The target is ribosomal-protein-alanine N-acetyltransferase from Mimiviridae, shown here in a sequence that may be one domain of the protein.

Target: MRHKKRIRLAKRKDRIEIKELNERCLSENYDMAFFENIIGDKNSFVFEIDSLKVGYIMCDVNGHIVSFAVLEEYRKLGYGRRLLNECYANLKGKKVKQMSLNVRCDNEGAIKLYESFGFVKDYTVEEYYKDKMAAYFMLKSIDYGQKKNLILE
Starting binder: DEEDAAIEADFEKRLKALAKMVEEFERMAEDGDVDAEEIAEFSNRLFKKLLRLHRAIQNFRGRRRRFMKRYRRIAQRFHKLRGRIYGGGPQ

In silico complex, binder last:
Amino acid sequence: MRHKKRIRLAKRKDRIEIKELNERCLSENYDMAFFENIIGDKNSFVFEIDSLKVGYIMCDVNGHIVSFAVLEEYRKLGYGRRLLNECYANLKGKKVKQMSLNVRCDNEGAIKLYESFGFVKDYTVEEYYKDKMAAYFMLKSIDYGQKKNLILE
Amino acid sequence: DEEDAAIEADFEKRLKALAKMVEEFERMAEDGDVDAEEIAEFSNRLFKKLLRLHRAIQNFRGRRRRFMKRYRRIAQRFHKLRGRIYGGGPQ
Repeated sequence: MRHKKRIRLAKRKDRIEIKELNERCLSENYDMAFFENIIGDKNSFVFEIDSLKVGYIMCDVNGHIVSFAVLEEYRKLGYGRRLLNECYANLKGKKVKQMSLNVRCDNEGAIKLYESFGFVKDYTVEEYYKDKMAAYFMLKSIDYGQKKNLILE
Repeated sequence: DEEDAAIEADFEKRLKALAKMVEEFERMAEDGDVDAEEIAEFSNRLFKKLLRLHRAIQNFRGRRRRFMKRYRRIAQRFHKLRGRIYGGGPQ
């Protein structure tokens, strides 16, 4: 069976389906107005398979990934990395200088993905989640001619 | 040297300004009349300034550890406030 796979820029009309994915995949849930604002920044993408939305990445004007999820049934198939690549390419074309995100310190799979994509842990945000779990703030430079490594102290 | 002192003075000024912006962000979170678009715009401007100062401190060839520690305290408070304000907060 042939499946049409597509990553495309998120549009305001996608807000309900993105919110549904957020609620199914993540414990962190955002207001609809928040989704509309981030979608309006034109740095967010949806991953579709035969018109089904299987994942999304929401990114603000500063290159901060505010929410990122792939449906459990579609994980570990490289779709998360494809969303990251699309977001990165878009930010690079807009000359944004970095990508960043917060991730649960106990989410080893996500951390491994982000590190393999070139994110580096910068600092810890203590008691960031409702269950008091800390988050790592992770940062990746977007470089146009010279790669600039973050110096961690 | 004299150039380093000028850069350090600039860091002090910008760190103080950012701390005040985080206080204002917190007041916006407590005010029920501030709409989501206004909060998002302020948050984006504040975060842009945080990221720019972060890069400036990291690129400083002089003594930067003191400034990075202060920066990180401000940045941590910003992230916690943003999580609480947007309704998605830590879970």

Every structure and every effect on binding described here was computed by a model that scored the interface; none was measured.

The first mutant, L51K/K80Q, changed two helical positions of the binder. Leu51, on the second helix, lay against the target's Asn62 and Gln98; Lys80, on the third, lay against the target's Val125. On a quick pass, the pair seemed to hurt binding badly, by the model's estimate, and the starting design remained the current lead. The model could not settle on a placement for the mutant, so no new contacts can be described. One plausible reason is that Lys51 put a charge where an uncharged side chain had been partly buried, but the two mutations were not separated.

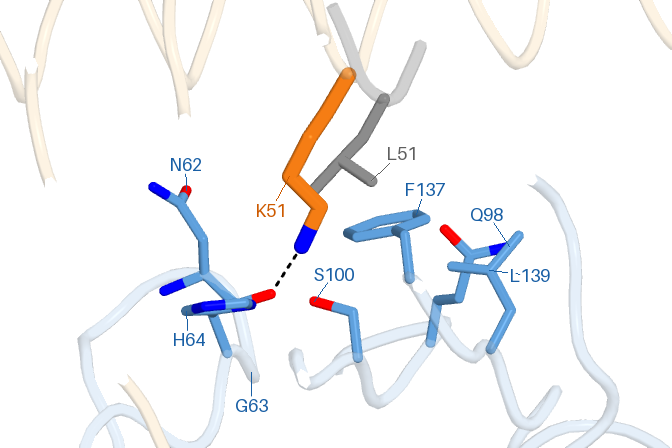
The L51K mutation, with the old side chain in gray, the new one in orange and target residues including Asn62, His64 and Gln98 in blue. Here and below, any dashes link polar atoms that lie close in one sampled model; the description keeps to bonds found in a majority of the models.

The next mutant, N44G/R72Y/Q76E, touched both helices. Asn44 rested on the target's Val61, and its backbone bonded to Asn62. Arg72 formed a salt bridge with Asp122 and lay against Tyr123, while the side chain of Gln76 bonded to the backbone of Thr124 and touched Val125. With N44G/R72Y/Q76E engineered into the binder, the target was predicted to find it a much looser partner, and the lead stood. Gly44 kept only its backbone bond. Tyr72 still reached Asp122, through a hydrogen bond, and Tyr123. Glu76 shifted its bond to the backbone of Glu126. The likely cost was electrostatic: a positive charge facing Asp122 was gone, and a negative one had arrived near Glu126.

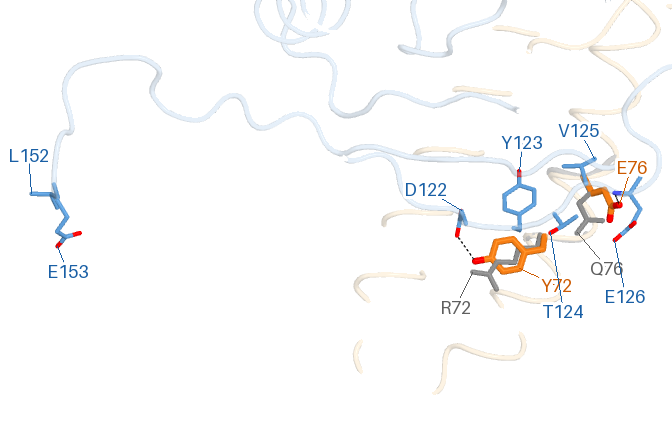
The Q76E and R72Y mutations, drawn with target residues Asp122, Tyr123, Thr124, Val125 and Glu126.

A40M/N44K worked on the second helix alone. Ala40 made a small contact with the target's Asn37, and Asn44 had the contacts with Val61 and Asn62 already described. Predicted binding by the A40M/N44K variant surpassed that of the running best, and the mutant became the current lead. Met40 reached Phe34 as well as Asn37. Lys44 kept the older contacts and added a hydrogen bond to Asn37 and a salt bridge with Asp41. The binder's Glu37 and Glu41 also gained hydrogen bonds to Asn37, although Glu41 now sat close to Asp41, a like charge. The new lysine, set opposite an acid, offers the simplest explanation, with the longer nonpolar side chain at 40 perhaps contributing.

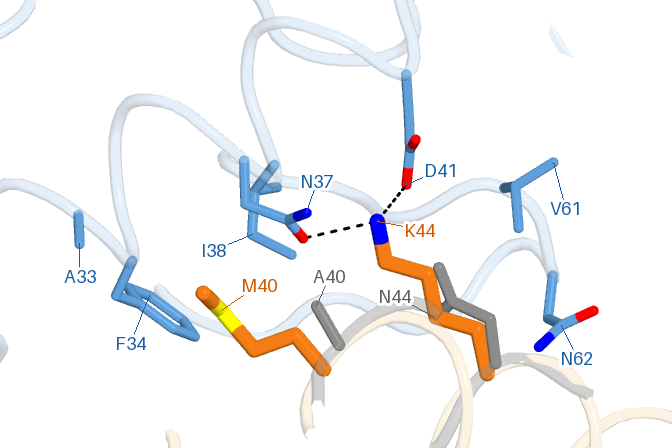
The N44K and A40M mutations, drawn with target residues Phe34, Asn37, Asp41, Val61 and Asn62.

K44A/L51I/R55Q returned to that lysine, with its bonds to the target's Asn37 and Asp41. It also altered Leu51, which now touched Gln98, and Arg55, which lay on Lys97 and bonded to Gln98. A note on K44A/L51I/R55Q: predicted binding went down, and by a large margin, so the lead was unchanged. Ala44 retained only the backbone bond to Asn62. Ile51 and Gln55 both still met Gln98, but the contact with Lys97 was lost, as were those of the binder's Glu37 and Glu41 with Asn37. Losing the positive charge opposite Asp41 probably mattered, though the other two mutations may have added to the harm.

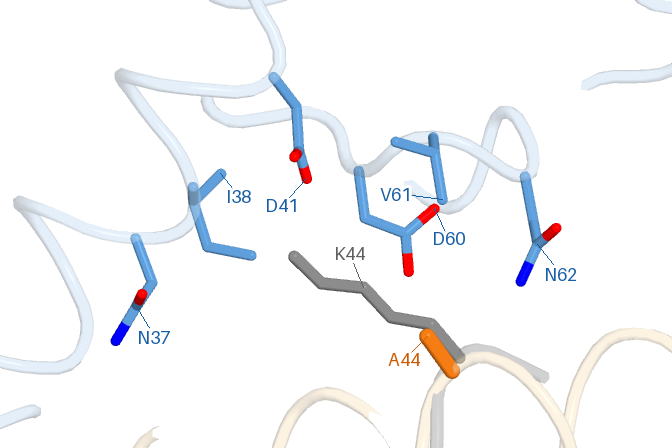
The K44A mutation, drawn with target residues Asn37, Asp41, Val61 and Asn62.

E41R/K44R/F47Y/R82Q kept a positive charge at 44. Glu41 bonded to the target's Asn37 while lying near Asp41; Phe47 sat among Asn62, His64 and Phe137; and Arg82, on the third helix, bonded to His64. Carrying these four mutations, the binder was, in relation to the running best, severely impaired in predicted binding, and it was set aside. Yet Arg44 reproduced every contact of the lysine, and Tyr47 kept its neighbors while adding hydrogen bonds to His64 and Ser100. Arg41 and Gln82 found no lasting contact, and Arg72 lost a bond to the backbone of Asp122. These contacts do not account for so large a fall, nor do they show which mutation caused it.

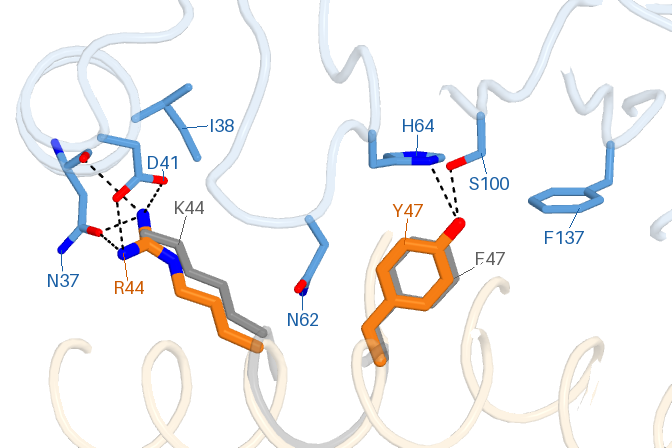
The K44R and F47Y mutations, drawn with target residues Asn37, Asp41, His64, Ser100 and Phe137.

Q76R/G83K/Y86F lay wholly on the third helix. Gln76 held the backbone of the target's Thr124 and touched Val125, Gly83 made only slight contact with Tyr128, and Tyr86 lay against Tyr30 and Phe34. The Q76R/G83K/Y86F variant, set against the running best, was a stronger predicted binder of the target and became the current lead. Arg76 kept the bond to Thr124 and moved onto Tyr123. Lys83 formed a salt bridge with Glu28 and lay along Tyr128 and Tyr129. Phe86 kept Phe34 but gave up Tyr30. The added positive charge near acidic residues is the likeliest source of the gain, though the three mutations cannot be ranked from this result.

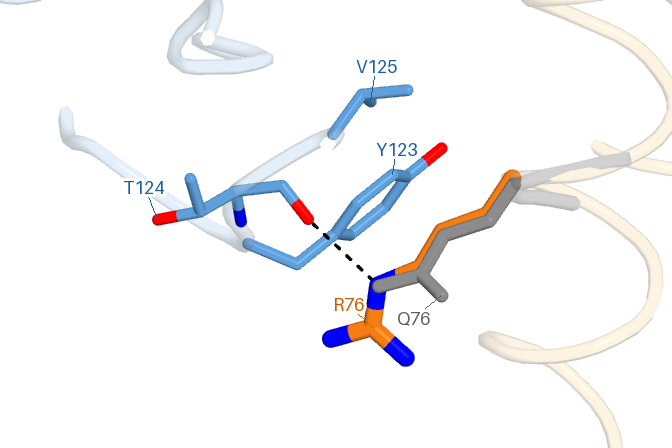
The Q76R mutation, drawn with target residues Tyr123, Thr124 and Val125.

D33A/A36F concerned a loop residue and the start of the second helix, and neither Asp33 nor Ala36 had any steady contact with the target. On a quick pass, the pair seemed binding-neutral in the model, and the lead was retained. Ala33 remained idle. Phe36 settled on the target's Ala33 and Phe34, while the binder's Glu41 lost its bond to Asn37. The new nonpolar contact may have been offset by that loss; in any case, more contact did not bring a better prediction.

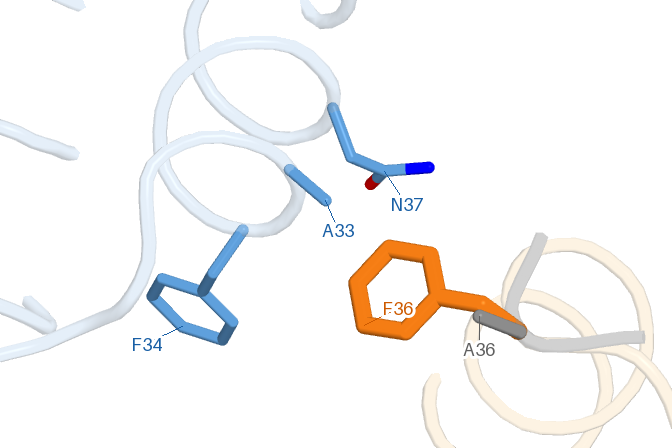
The A36F mutation, drawn with target residues Ala33, Phe34 and Asn37.

R72Y/H79I replaced two central residues of the third helix. Arg72 held its salt bridge with the target's Asp122 and lay on Tyr123; His79 bonded to Tyr123 and also touched Val125 and Phe137. With R72Y/H79I engineered into the binder, the target was expected to find it a far looser partner, and the lead stood. The model gave no trustworthy placement, so the new contacts are unknown. Isoleucine cannot form the side-chain hydrogen bond that histidine made, and tyrosine lacks arginine's charge; either loss could have contributed.

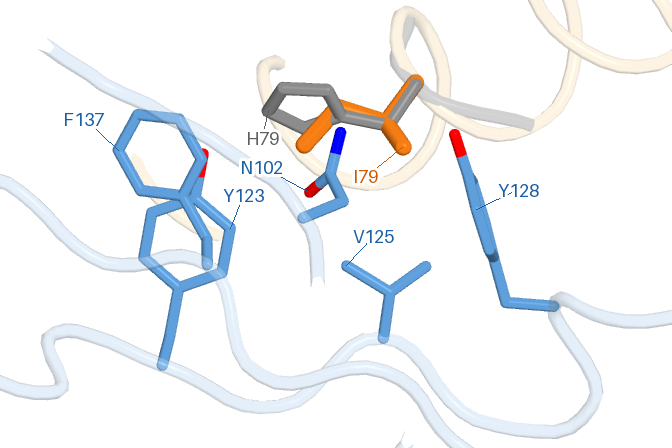
The H79I mutation, with the variant laid onto the earlier design's pose, beside target residues Tyr123, Val125, Tyr128 and Phe137.

K44D/R72Y/K83P/F86Y altered three positively charged positions and one aromatic one. Lys44 faced the target's Asp41, Arg72 faced Asp122, and Lys83 faced Glu28, while Phe86 lay on Phe34. Predicted binding by the K44D/R72Y/K83P/F86Y variant trailed that of the running best by a wide margin, and the mutant was dropped. Asp44 now sat near Asp41 and Asp60, Tyr72 kept a hydrogen bond to Asp122, Pro83 touched only Tyr128, and Tyr86 regained Tyr30. The probable fault was charge: one lysine had become an acid among acids, and two other positive side chains were gone.

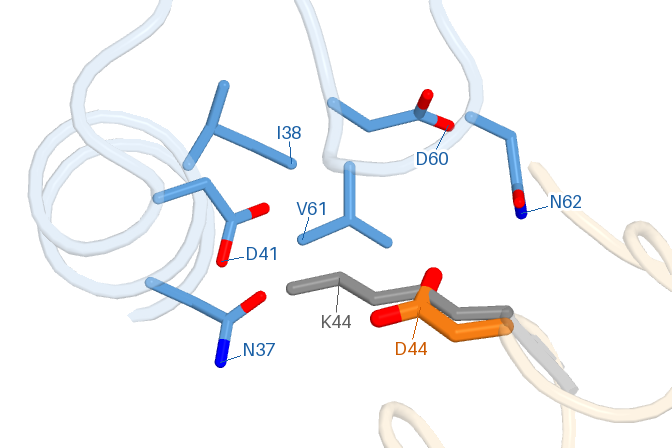
The K44D mutation, drawn with target residues Asn37, Asp41, Asp60, Val61 and Asn62.

D35S/A36F/P90L/Q91N joined the helix 2 region to the binder's tail. Asp35, Ala36, Pro90 and Gln91 all lacked steady contact with the target in the lead. A note on D35S/A36F/P90L/Q91N: predicted binding went up, and this mutant became the current lead. The binder shifted in its pose. Ser35 stayed idle and Phe36 lay on Ala33 and Phe34, but the tail was now engaged. Leu90 settled among Ile65, Ser67, Phe68, Leu101 and Asn102, its backbone bonding to Tyr129. The side chain of Asn91 bonded to Ser27 and to the backbone of Cys25 and Ser27, and its backbone bonded to Arg104 and Asn107. Since A36F had come with no gain earlier, the better-anchored tail is the likelier cause, but the mutations were not tested apart.

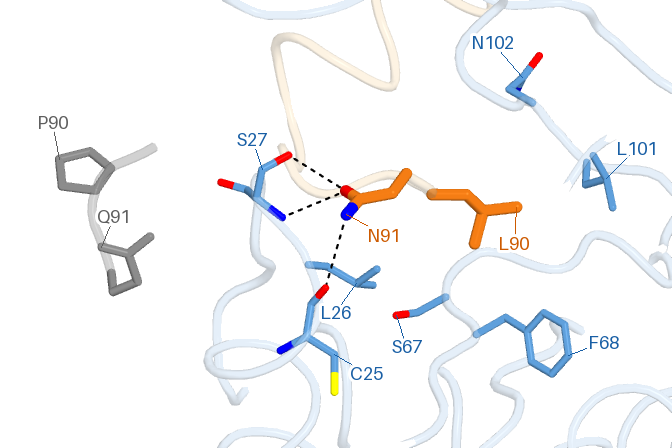
The P90L and Q91N mutations, with the old binder laid onto the new pose, beside target residues Cys25, Ser27, Phe68, Leu101 and Asn102.

R55W/R82Y/G89R/N91R put bulk or charge at four sites. Arg55 lay on the target's Lys97, Arg82 bonded to His64, the backbone of Gly89 bonded to Tyr30, and Asn91 held the tail's network of bonds. Carrying these mutations, the binder was, in relation to the running best, plainly impaired in predicted binding, and the lead was kept. Arg89 gained a salt bridge with Asp31 and Tyr82 touched Phe34, but Trp55 made little contact and Arg91 none that lasted. The binder also shifted, and Leu51 lost both its target contacts. Loss of the hydrogen bonds at 91 is a reasonable suspect.

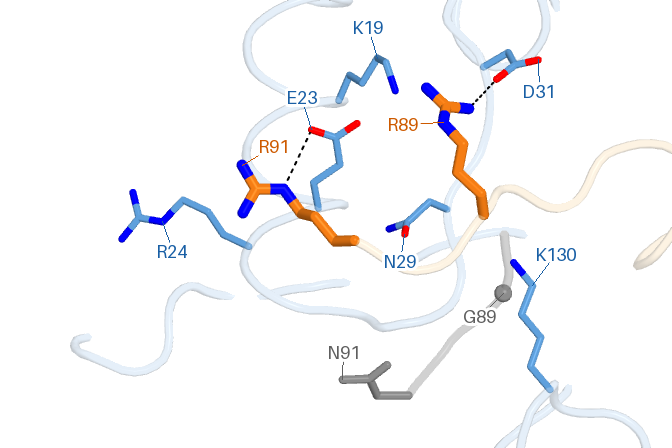
The N91R and G89R mutations, with the old binder laid onto the new pose, beside target residues Asn29, Asp31 and Lys130.

M40A/N91Q tested a smaller side chain at 40 and a longer amide at 91. Met40 touched the target's Phe34, Asn37 and Ile38; Asn91 was bonded as before. The M40A/N91Q variant, set against the running best, was an equivalent predicted binder of the target, and the lead did not change. Ala40 made only slight contact with Asn37, though the binder's Phe36 now reached that residue. Gln91 kept its bond to Ser27 and its backbone bond to Asn107, and lay against Leu26 and Arg104. The retained amide probably explains why position 91 tolerated the change.

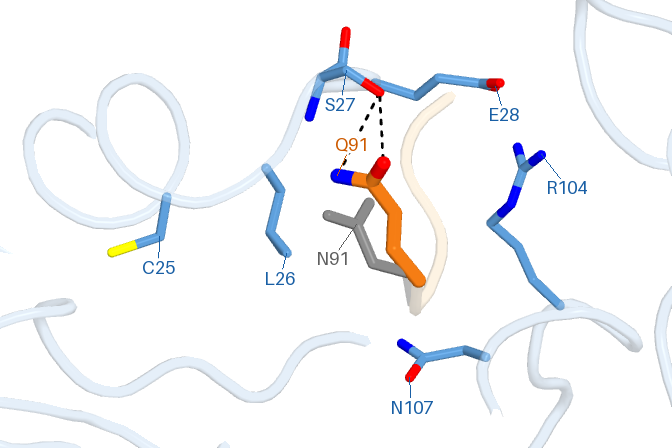
The N91Q mutation, drawn with target residues Cys25, Leu26, Ser27, Arg104 and Asn107.

E37D/A75I/R76K made three modest substitutions. Glu37 bonded to the target's Asn37, Ala75 touched Tyr123, and Arg76 touched Tyr123 and bonded to the backbone of Thr124. On a quick pass, the three together seemed binding-neutral by prediction, and the lead remained. Every one of these contacts survived. Asp37 kept the acid, Lys76 kept the positive charge, and Ile75 added bulk without reaching a new residue, which fits the unchanged result.

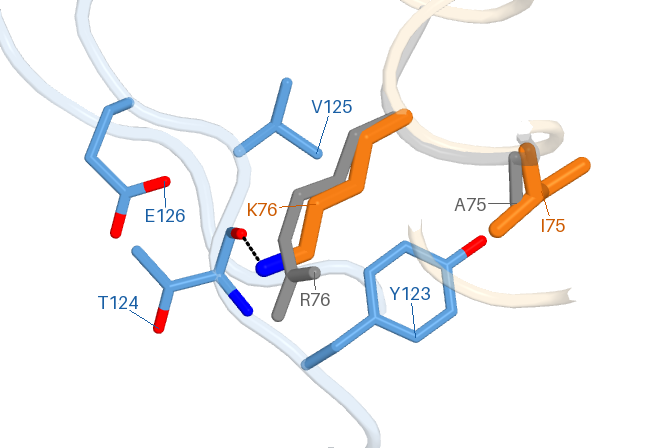
The R76K and A75I mutations, drawn with target residues Tyr123, Thr124, Val125 and Glu126.

F36L/F47S/R76E/G87V made sharper changes. Phe36 lay on the target's Ala33 and Phe34, Phe47 on His64 and Phe137, and Arg76 on Tyr123 with its bond to Thr124; Gly87, in the tail loop, scarcely met Asn29 and Tyr30. With these four engineered into the binder, the target was predicted to find it a much looser partner, and the mutant was rejected. Leu36 and Ser47 had little left to touch. Glu76 bonded to the backbone of Glu126, and Val87 lay on Glu28 and Tyr30. The small polar serine in place of an aromatic ring, and the reversed charge at 76, are both likely causes.

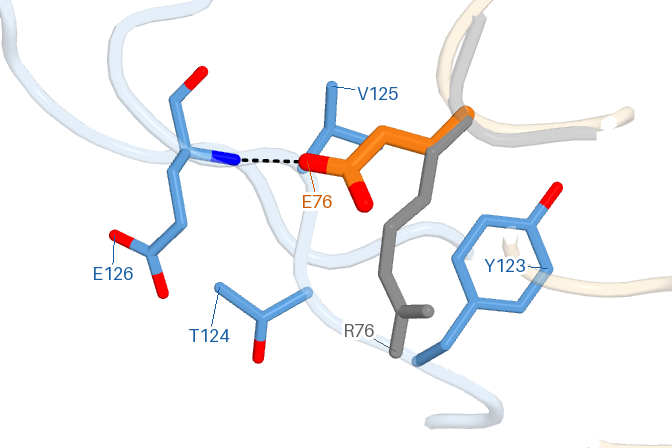
The R76E mutation, drawn with target residues Tyr123, Thr124, Val125 and Glu126.

K48Y/H54D/R72K came next. Lys48 was only marginally in contact with the target's Asn62, His54 bonded to Asp122, and Arg72 formed a salt bridge with the same aspartate. Predicted binding by the K48Y/H54D/R72K variant resembled that of the running best, which stayed in place. Tyr48 did no more than the lysine had. Asp54 lay close to Asp122, a like charge, and Lys72 kept Tyr123 but not the salt bridge. The binder's Gln58 picked up a hydrogen bond to Asp122, which may have made up part of the loss; Lys72 also kept a positive charge in the region.

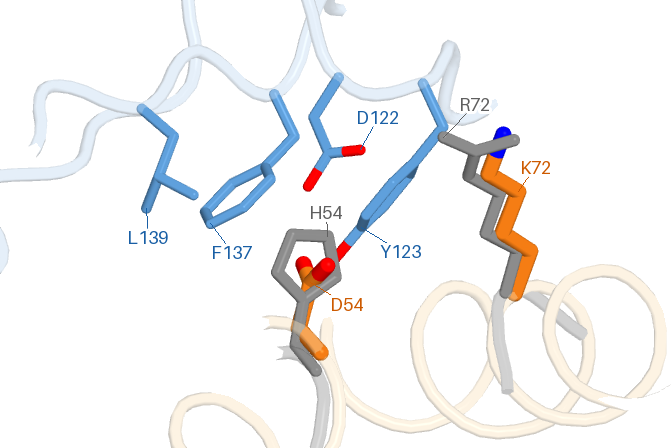
The R72K and H54D mutations, drawn with target residues Asp122, Tyr123, Phe137 and Leu139.

E37A/R82A/L90N removed two polar side chains and changed the tail. Glu37 bonded to the target's Asn37, Arg82 to His64, and Leu90 sat in its largely nonpolar surroundings. A note on E37A/R82A/L90N: predicted binding stayed put, and so did the lead. Ala37 and Ala82 had no steady contact. Asn90 bonded through its side chain to Tyr114 and to the backbone of Phe68 and Asn102, and kept the backbone bond to Tyr129. New hydrogen bonds probably compensated for leucine's lost nonpolar contact.

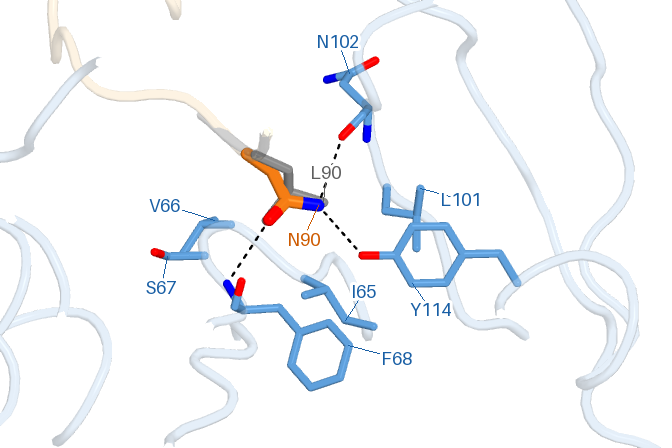
The L90N mutation, drawn with target residues Phe68, Leu101, Asn102 and Tyr114.

R72A/K83D/F86I/L90F struck both the third helix and the tail. Arg72 and Lys83 formed salt bridges with the target's Asp122 and Glu28, Phe86 touched Phe34, and Leu90 was settled as before. Carrying these mutations, the binder was, in relation to the running best, plainly impaired in predicted binding, and the lead held. Ala72 and Phe90 lost steady contact, Asp83 kept only Tyr128, and Ile86 still touched Phe34. The pose shifted, and Asn91 lost some of its bonds. Removing two positive charges that faced acids, one of them by reversal, likely did much of the damage.

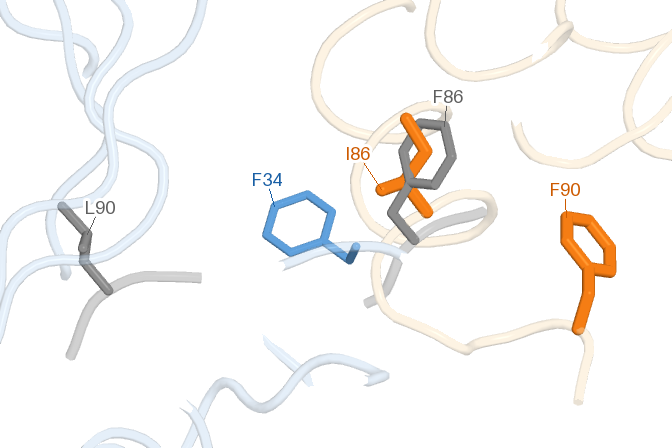
The L90F and F86I mutations, with the old binder laid onto the new pose, beside target residue Phe34.

In F47L/R55K/G89K/L90P, Phe47 lay on the target's His64 and Phe137, Arg55 on Lys97, the backbone of Gly89 was bonded to Tyr30, and Leu90 held its place in the tail. The F47L/R55K/G89K/L90P variant, set against the running best, was a weaker predicted binder of the target, and the loss was plain. Leu47 kept His64 but lost Phe137; Lys55, Lys89 and Pro90 made only faint contacts. The loss of leucine's nonpolar contacts at 90 is a likely contributor, though not an isolated one.

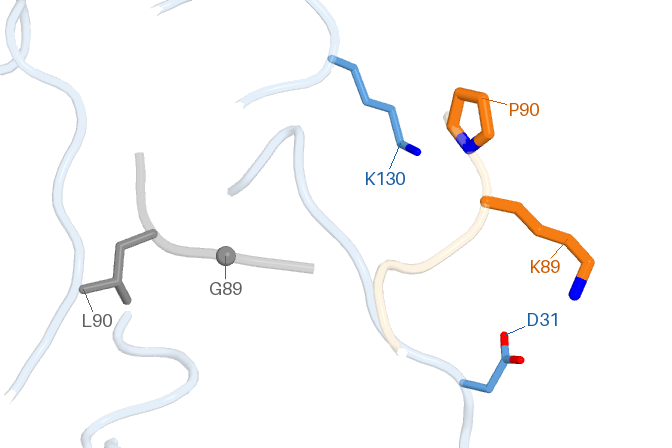
The L90P and G89K mutations, with the old binder laid onto the new pose, beside target residues Asp31 and Lys130.

The best design overall was therefore the D35S/A36F/P90L/Q91N mutant, which also carried A40M/N44K and Q76R/G83K/Y86F. It was predicted to bind far better than the starting design.

Final binder: DEEDAAIEADFEKRLKALAKMVEEFERMAEDGDVSFEEIMEFSKRLFKKLLRLHRAIQNFRGRRRRFMKRYRRIARRFHKLRKRIFGGGLN

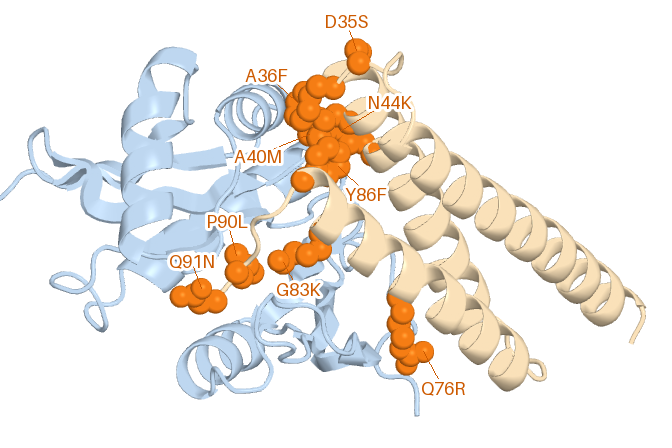
The whole final complex, with the target in pale blue, the binder in pale orange and the side chains that differ from the start as orange spheres.

What this target wants, so far as the predictions favor anything, is first of all positive charge facing its acids. Lysine is favored at 44, near Asp41; alanine and aspartate there came with large losses, and arginine, though it kept the contacts, was never tested alone. At 72, near Asp122, arginine or lysine is favored over tyrosine or alanine. At 76, arginine and lysine appeared interchangeable, while glutamate belonged to two heavily weakened mutants. Lysine at 83, near Glu28, arrived with a gain, and proline and aspartate there came with losses.

Between these charges the predictions favor keeping phenylalanine at 47, leucine at 51 and histidine at 79, although every replacement was made in company. In the tail, a side chain at 90 that either fills the nonpolar surroundings, as leucine does, or forms hydrogen bonds, as asparagine does, is favored over phenylalanine or proline. An amide at 91 is favored over arginine, and glycine at 89 is the cautious choice. Positions 37 and 40 seem forgiving, and alanine was tolerated at 82. The things to avoid are acids placed near the target's own acids, especially at 44, 76 and 83, and tail residues that give up their hold. The aspartate tolerated at 54 shows that even the rule of charge has exceptions.